The target is a glycosyl hydrolases family 2 sugar binding domain-containing protein from Bacillales.

Target sequence: MLYPITTDSRTVLDLSGIWKFMIDDETKEIDVNQPLPAQELMAVPASFNDQAVLAEIRQHSGYVWYEREFTVAKALRDQRLVLRFGSATHEAWVYVNGQFVVHHKGGFTPFEAEINEYLVEGKNRLTVRISNILDHTTRGAVLS
Starting binder sequence: GNSFLRGNLSEREIFAMLNVAIRMASRMKREEGKIDPEEVIRELYSKFGLPEGLNKRLDDLVYEMADLLRAQ

Every structure and every binding outcome described here was computed by a structure prediction model; none was measured in a laboratory.

The first candidate carried p.Phe15Leu/p.Asn19Met/p.Glu64Trp. In the starting design, binder Phe15 on helix 1 lay against target Ser16, Gly17, Ala43, Val44 and Pro45. One turn along, Asn19 hydrogen-bonded to the backbone of target Ala43, while Glu64 on helix 3 rested on target Ile18. Predicted binding of the binder after these three mutations was far worse than that of the starting design, which stayed the working design. The model did not settle on a placement for the variant, so there were no new contacts to read. One plausible factor is that methionine cannot replace the polar hydrogen bond of Asn19, but the three changes cannot be separated.

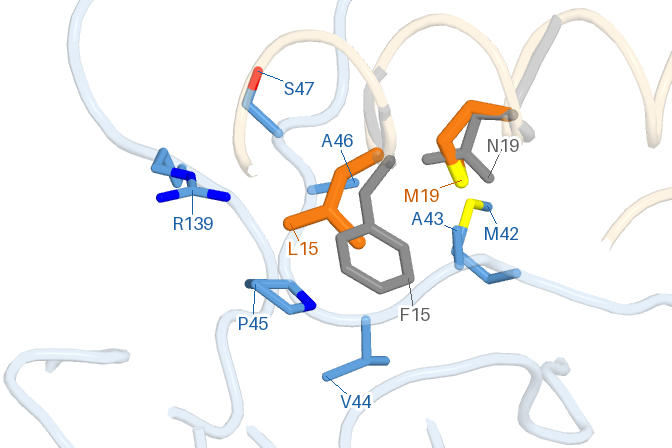
p.Phe15Leu and p.Asn19Met laid onto the earlier design's pose, with the old side chains in gray, the new ones in orange and target residues Met42, Ala43, Val44, Pro45, Ala46, Ser47 and Arg139 in blue. Only one of the repeated predictions is pictured each time, with dashes for its possible hydrogen bonds; some don't hold up in repeat predictions, and the text doesn't count them.

The next candidate carried p.Ala16Met, also on helix 1. Ala16 had no steady contact with the target. In the p.Ala16Met variant, recognition of the target was predicted to be about equal to that of the working design, which was kept. Met16 found no steady contact either, which probably explains why the extra bulk changed so little.

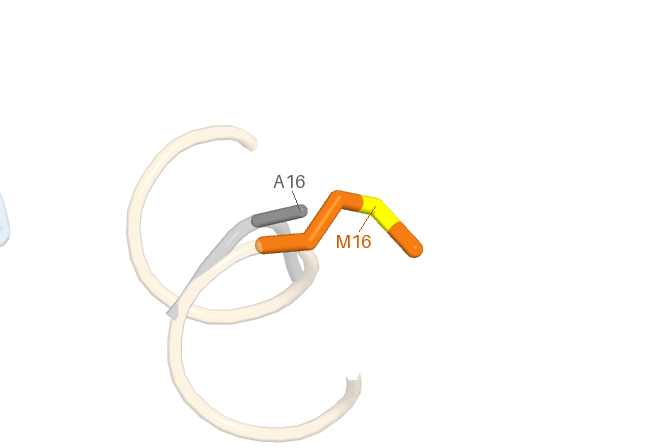
p.Ala16Met, with no target residue close enough to be drawn.

The third candidate combined p.Arg57Ser/p.Leu68Phe/p.Gln72Trp, all toward the binder's C-terminal end. Arg57 on helix 3 formed a salt bridge with target Asp14, Leu68 on the same helix sat against target Ile18, and Gln72 in the tail touched target Gln39. With these mutations, the binder was predicted to bind the target less tightly, and the working design stood. Ser57 touched nothing. Phe68 left Ile18 for target Lys20 and Leu41, and Trp72 spread over target Lys20, Ala38, Gln39, Glu40 and Leu41. More contact at the tail did not mean better predicted binding; perhaps the two bulky rings disturbed the fit of helix 3.

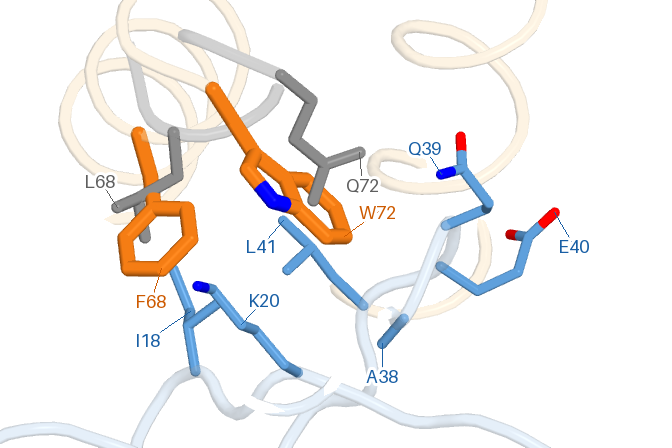
p.Leu68Phe and p.Gln72Trp near target residues Ile18, Lys20, Ala38, Gln39, Glu40 and Leu41.

Next came p.Phe15Tyr/p.Arg23Lys/p.Leu69Val. Phe15 held its place against target residues Ser16, Gly17 and Ala43 to Pro45. Arg23, farther along helix 1, had no steady target contact, and Leu69 on helix 3 covered target Leu41. Predicted binding of the binder after the three mutations was worse than that of the working design, which was retained. The pose was too uncertain to show what the new side chains did. Valine is smaller than leucine and may have covered Leu41 less well, though the contacts cannot confirm it.

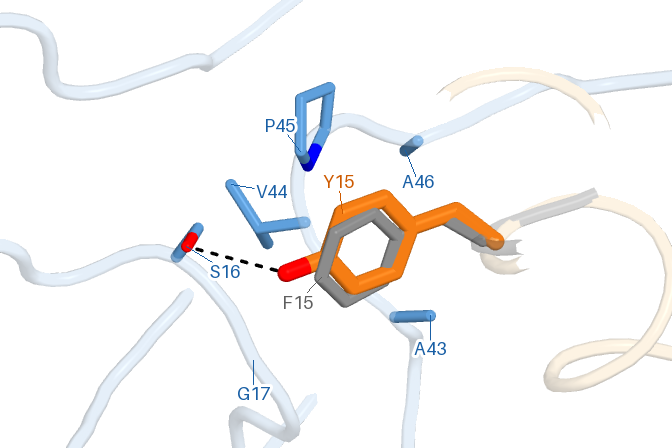
p.Phe15Tyr near target residues Ser16, Gly17, Ala43, Val44, Pro45 and Ala46.

Another candidate changed three contact positions at once, with p.Phe15Ile/p.Ile22Trp/p.Gln72Ser. Phe15 and Gln72 had the contacts already described, and Ile22 on helix 1 nestled against target Leu41, Met42 and Ala43. In this variant, recognition of the target was predicted to be far poorer than in the working design, which remained in place. Again the model gave no dependable placement. A likely contributor is size: tryptophan is much larger than the isoleucine it replaced at a buried-looking contact.

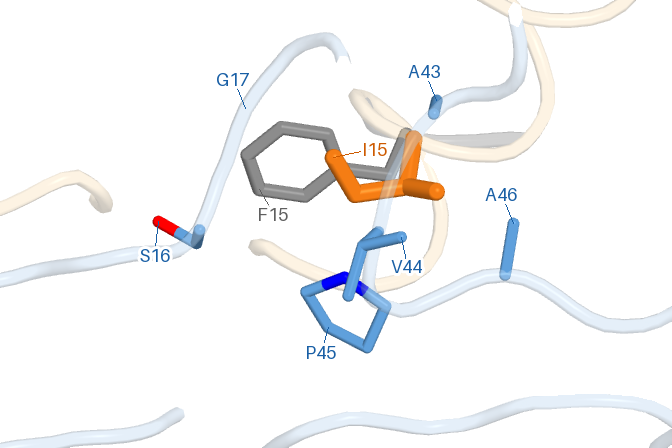
p.Phe15Ile laid onto the earlier design's pose, near target residues Ser16, Gly17, Ala43, Val44, Pro45 and Ala46.

The single mutation p.Arg12Ser followed, near the start of helix 1, where Arg12 had no steady target contact. With p.Arg12Ser, the binder was predicted to bind the target about as tightly, and the working design did not change. Ser12 made no steady contact, and binder Phe15 lost its touch on target Val44. With nothing lost at position 12 itself, a neutral result is unsurprising.

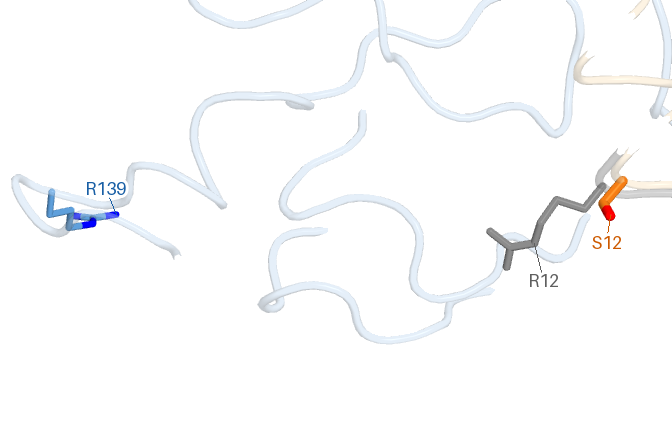
p.Arg12Ser near target residue Arg139.

Then p.Arg57Asn was tested alone, removing the positive charge that paired with target Asp14. Predicted binding of the binder after p.Arg57Asn was about on par with that of the working design, which was kept. Asn57 had no steady target contact, and Phe15 again let go of target Val44. The salt bridge therefore seemed to add little to the prediction, possibly because such charge pairs are often exposed to water.

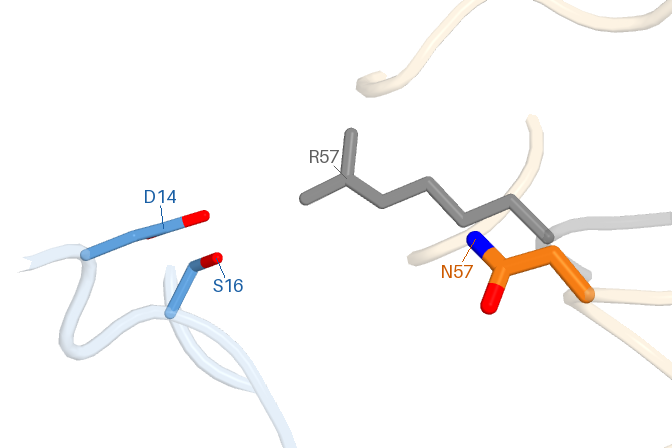
p.Arg57Asn near target residues Asp14 and Ser16.

The next candidate joined p.Phe15Tyr/p.Asn19Ser/p.Gln72Glu. The original residues were the aromatic contact with target residues Ser16 to Pro45, the hydrogen bond to the backbone of target Ala43, and the tail contact with target Gln39. In this variant, recognition of the target was predicted to be poorer than in the working design, which stood. Tyr15 kept only Ser16 and Pro45, Ser19 turned to target Gln51, and Glu72 made only fleeting contact with target Lys20, Ala38 and Gln39. Serine's shorter side chain may have been unable to keep the Ala43 hydrogen bond.

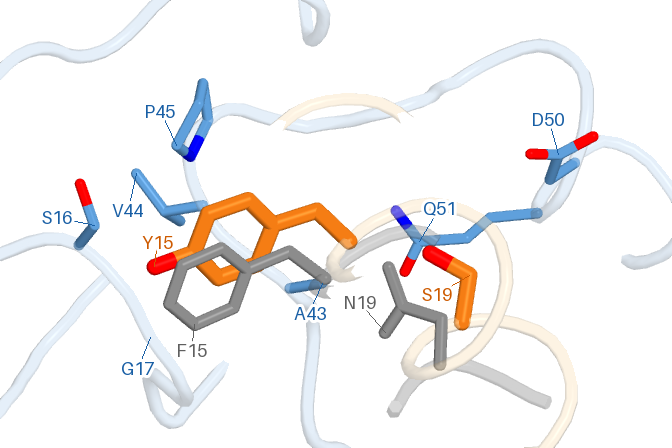
p.Phe15Tyr and p.Asn19Ser near target residues Ser16, Gly17, Ala43, Val44, Pro45, Asp50 and Gln51.

Position 15 was then changed alone, with p.Phe15Trp replacing one aromatic ring by a larger one. With p.Phe15Trp, the binder was predicted to bind the target about as tightly, and Phe15 stayed in the working design. Trp15 still covered target Ser16, Gly17 and Pro45 but lost Ala43 and Val44, and the salt bridge between binder Arg57 and target Asp14 disappeared. A broad aromatic surface against Pro45 may be what preserved the result.

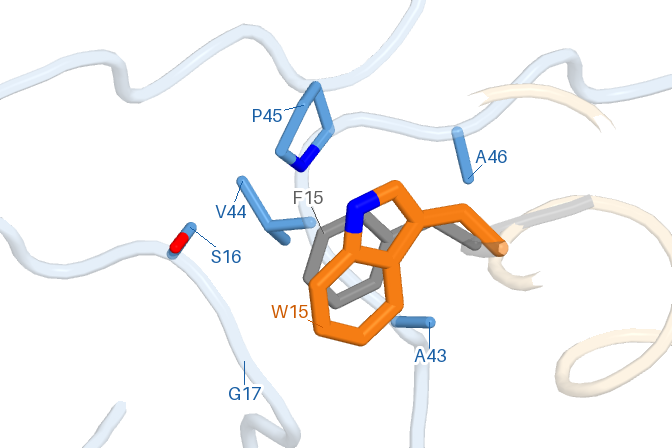
p.Phe15Trp near target residues Ser16, Gly17, Ala43, Val44, Pro45 and Ala46.

The following candidate carried p.Asn19Gln/p.Glu64Arg/p.Met65Ala. Asn19 supplied the hydrogen bond to the backbone of target Ala43, while Glu64 and Met65, neighbors on helix 3, both lay on target Ile18. Predicted binding of the binder after these mutations was better than that of the working design, so all three were carried forward. Gln19 kept the hydrogen bond and also reached target Met42. Arg64 stayed on Ile18, and Ala65 only grazed Ile18 and Leu41. Elsewhere, binder Ile22 gained Ile18, and binder Arg23 formed a salt bridge with target Asp50. Glutamine's longer polar side chain may have helped, but no single mutation can claim the gain.

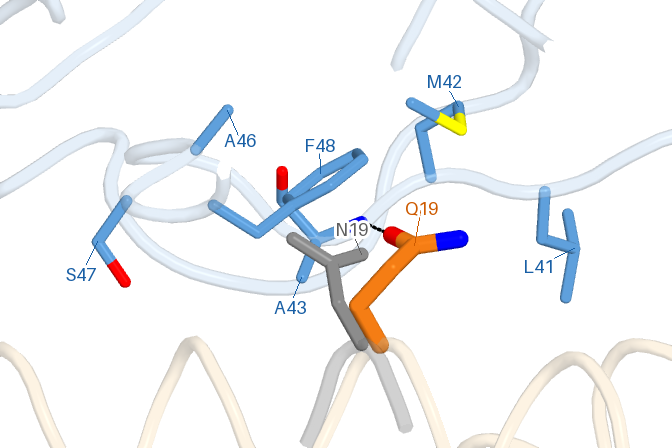
p.Asn19Gln near target residues Leu41, Met42, Ala43, Ala46, Ser47 and Phe48.

In this new working design, p.Leu68Ala was tested alone. Leu68 on helix 3 now lay against both target Ile18 and Leu41. In the p.Leu68Ala variant, recognition of the target was predicted to be far poorer than in the working design, which kept its leucine. The model no longer placed the binder reliably. Alanine is probably too small to fill the greasy contact that leucine made with two hydrophobic target residues.

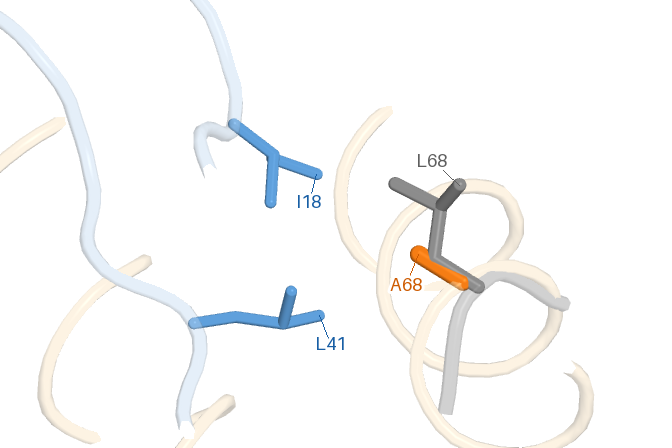
p.Leu68Ala laid onto the earlier design's pose, near target residues Ile18 and Leu41.

Position 12 came up again as p.Arg12Gly, at a point where Arg12 made only slight contact with target His136. With p.Arg12Gly, the binder was predicted to bind the target about as tightly, and the working design was unchanged. Gly12 has no side chain and made no steady contact; the arginine had little contact to lose.

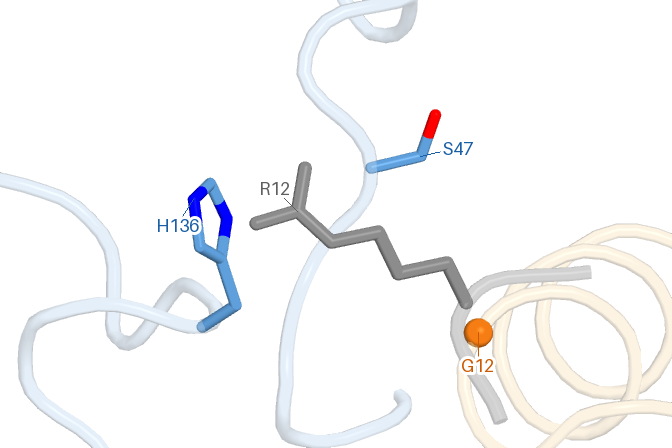
p.Arg12Gly near target residues Ser47 and His136.

The next candidate carried p.Leu18Ala, in the middle of helix 1, where Leu18 sat against target Ile18 and Ala43. Predicted binding of the binder after p.Leu18Ala was far better than that of the working design, and the mutation was carried forward. Ala18 itself made only a light contact with Ala43. Its neighbors gained instead: binder Ala16 met target Phe48, binder Leu61 met target Gly17, and binder Ala65 settled on target Ile18. The likeliest reading is that the smaller side chain relieved crowding and let the surrounding residues fit more closely.

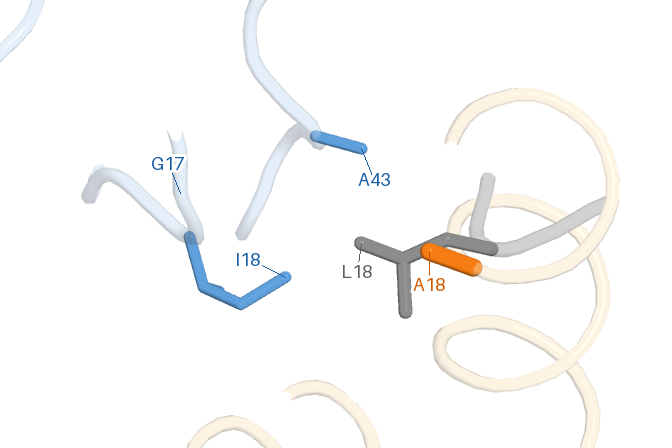
p.Leu18Ala near target residues Gly17, Ile18 and Ala43.

With Ala16 now touching target Phe48, p.Ala16Met was tested again. In the p.Ala16Met variant, recognition of the target was predicted to be poorer than in the working design, so Ala16 stayed. Met16 lost Phe48 and only brushed target Ser47 and Asn49. The salt bridge between binder Glu11 and target Arg139 went too, as did the hydrogen bond from the backbone of binder Arg12 to target Ser47. Methionine was probably too bulky for what had become a close contact.

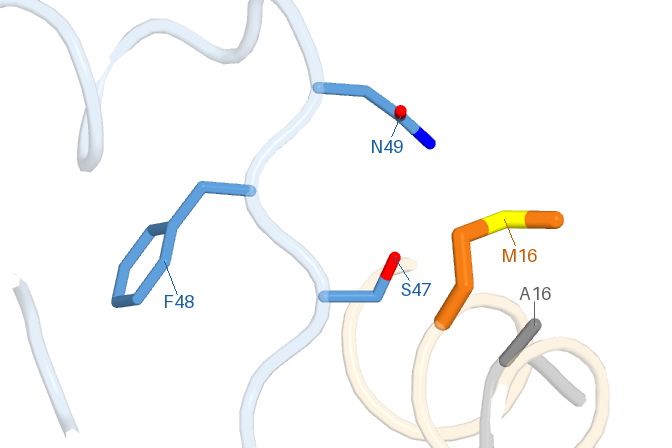
p.Ala16Met near target residues Ser47, Phe48 and Asn49.

The same mutation then appeared in p.Leu5Ala/p.Arg12Glu/p.Ala16Met. Leu5, in the N-terminal loop, had no steady target contact. Arg12 hydrogen-bonded through its backbone to target Ser47 and lay on target His136, and Ala16 touched Phe48. With these mutations, the binder was predicted to bind the target about as tightly, and the working design was kept. Ala5 remained without contact, Glu12 had a faint contact with Phe48, and Met16 sat on Ser47. The contacts do not explain why this combination fared better than p.Ala16Met alone.

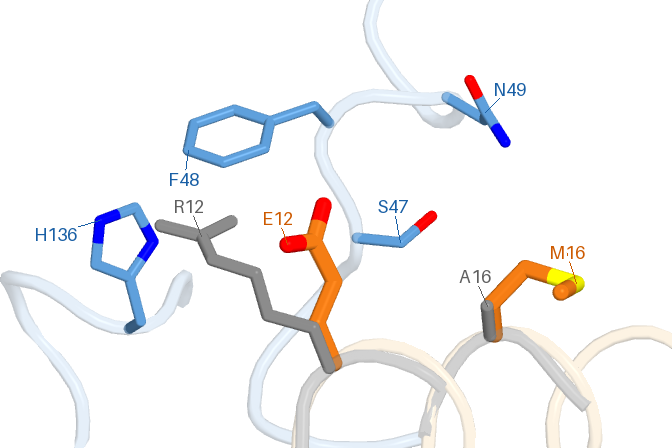
p.Arg12Glu and p.Ala16Met near target residues Ser47, Phe48, Asn49 and His136.

Another candidate carried p.Phe15Leu alone. In the working design, Phe15 covered target Ser16, Gly17, Val44 and Pro45. Predicted binding of the binder after p.Phe15Leu was far worse than that of the working design, which kept its phenylalanine. Leu15 retained only Pro45. Binder Glu11 gained a hydrogen bond to Ser16 and Gln19 a contact with Ala43, but the Arg12 backbone hydrogen bond to Ser47, the Ala16 contact with Phe48 and the Arg57 salt bridge with Asp14 were all lost. Leucine probably lacks the broad, flat surface that an aromatic ring offers here.

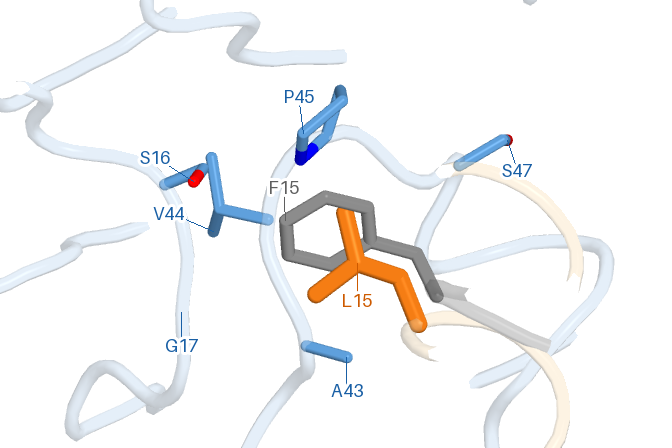
p.Phe15Leu near target residues Ser16, Gly17, Ala43, Val44, Pro45 and Ser47.

The best design overall was therefore the starting binder with p.Leu18Ala/p.Asn19Gln/p.Glu64Arg/p.Met65Ala. It was predicted to bind far better than the start, with a confidently modelled interface.

Best binder sequence: GNSFLRGNLSEREIFAMAQVAIRMASRMKREEGKIDPEEVIRELYSKFGLPEGLNKRLDDLVYRAADLLRAQ

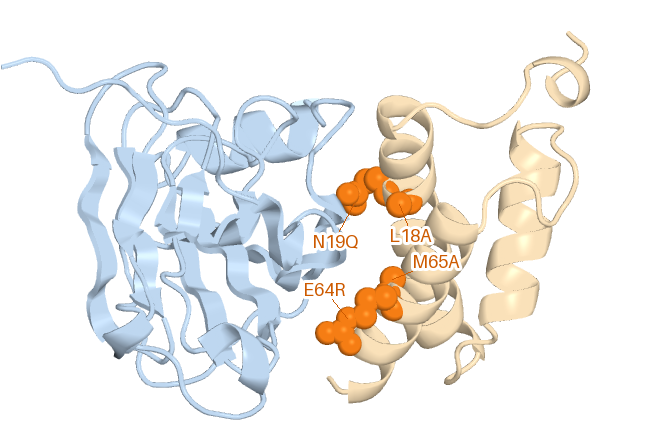
The whole final complex, with the target in pale blue, the binder in pale orange and the side chains that differ from the start as orange spheres.

What did this target want from a binder? The predictions favored two helices lying over a largely hydrophobic patch, with helix 1 along target residues 41 to 48 and helix 3 over Ile18 and Leu41. Position 15 wanted a large aromatic side chain: tryptophan alone was tolerated, leucine alone was very costly, and tyrosine appeared only in weaker combinations. Position 68 wanted leucine, since alanine alone was very costly and phenylalanine came with a loss in a combination.

Small residues were favored where the helices came close. Alanine at 18 brought the largest isolated gain, and alanine at 16 suited the improved design better than methionine did, although that cost vanished in one combination. At 19, a polar side chain able to reach the backbone of target Ala43 was favored, with glutamine in the best design. Arginine at 64 and alanine at 65 arrived with that glutamine, so their separate value is unknown.

Other positions were more forgiving or less clear. Position 12 accepted serine and glycine, and the Arg57 salt bridge with target Asp14 could be lost without a clear penalty. Isoleucine at 22, leucine at 69 and glutamine at 72 are sensible to keep, because every candidate that changed them did worse, though always alongside other mutations. The predictions advise against trimming the key hydrophobic contacts, crowding the tight ones, or counting added contacts as a gain in themselves.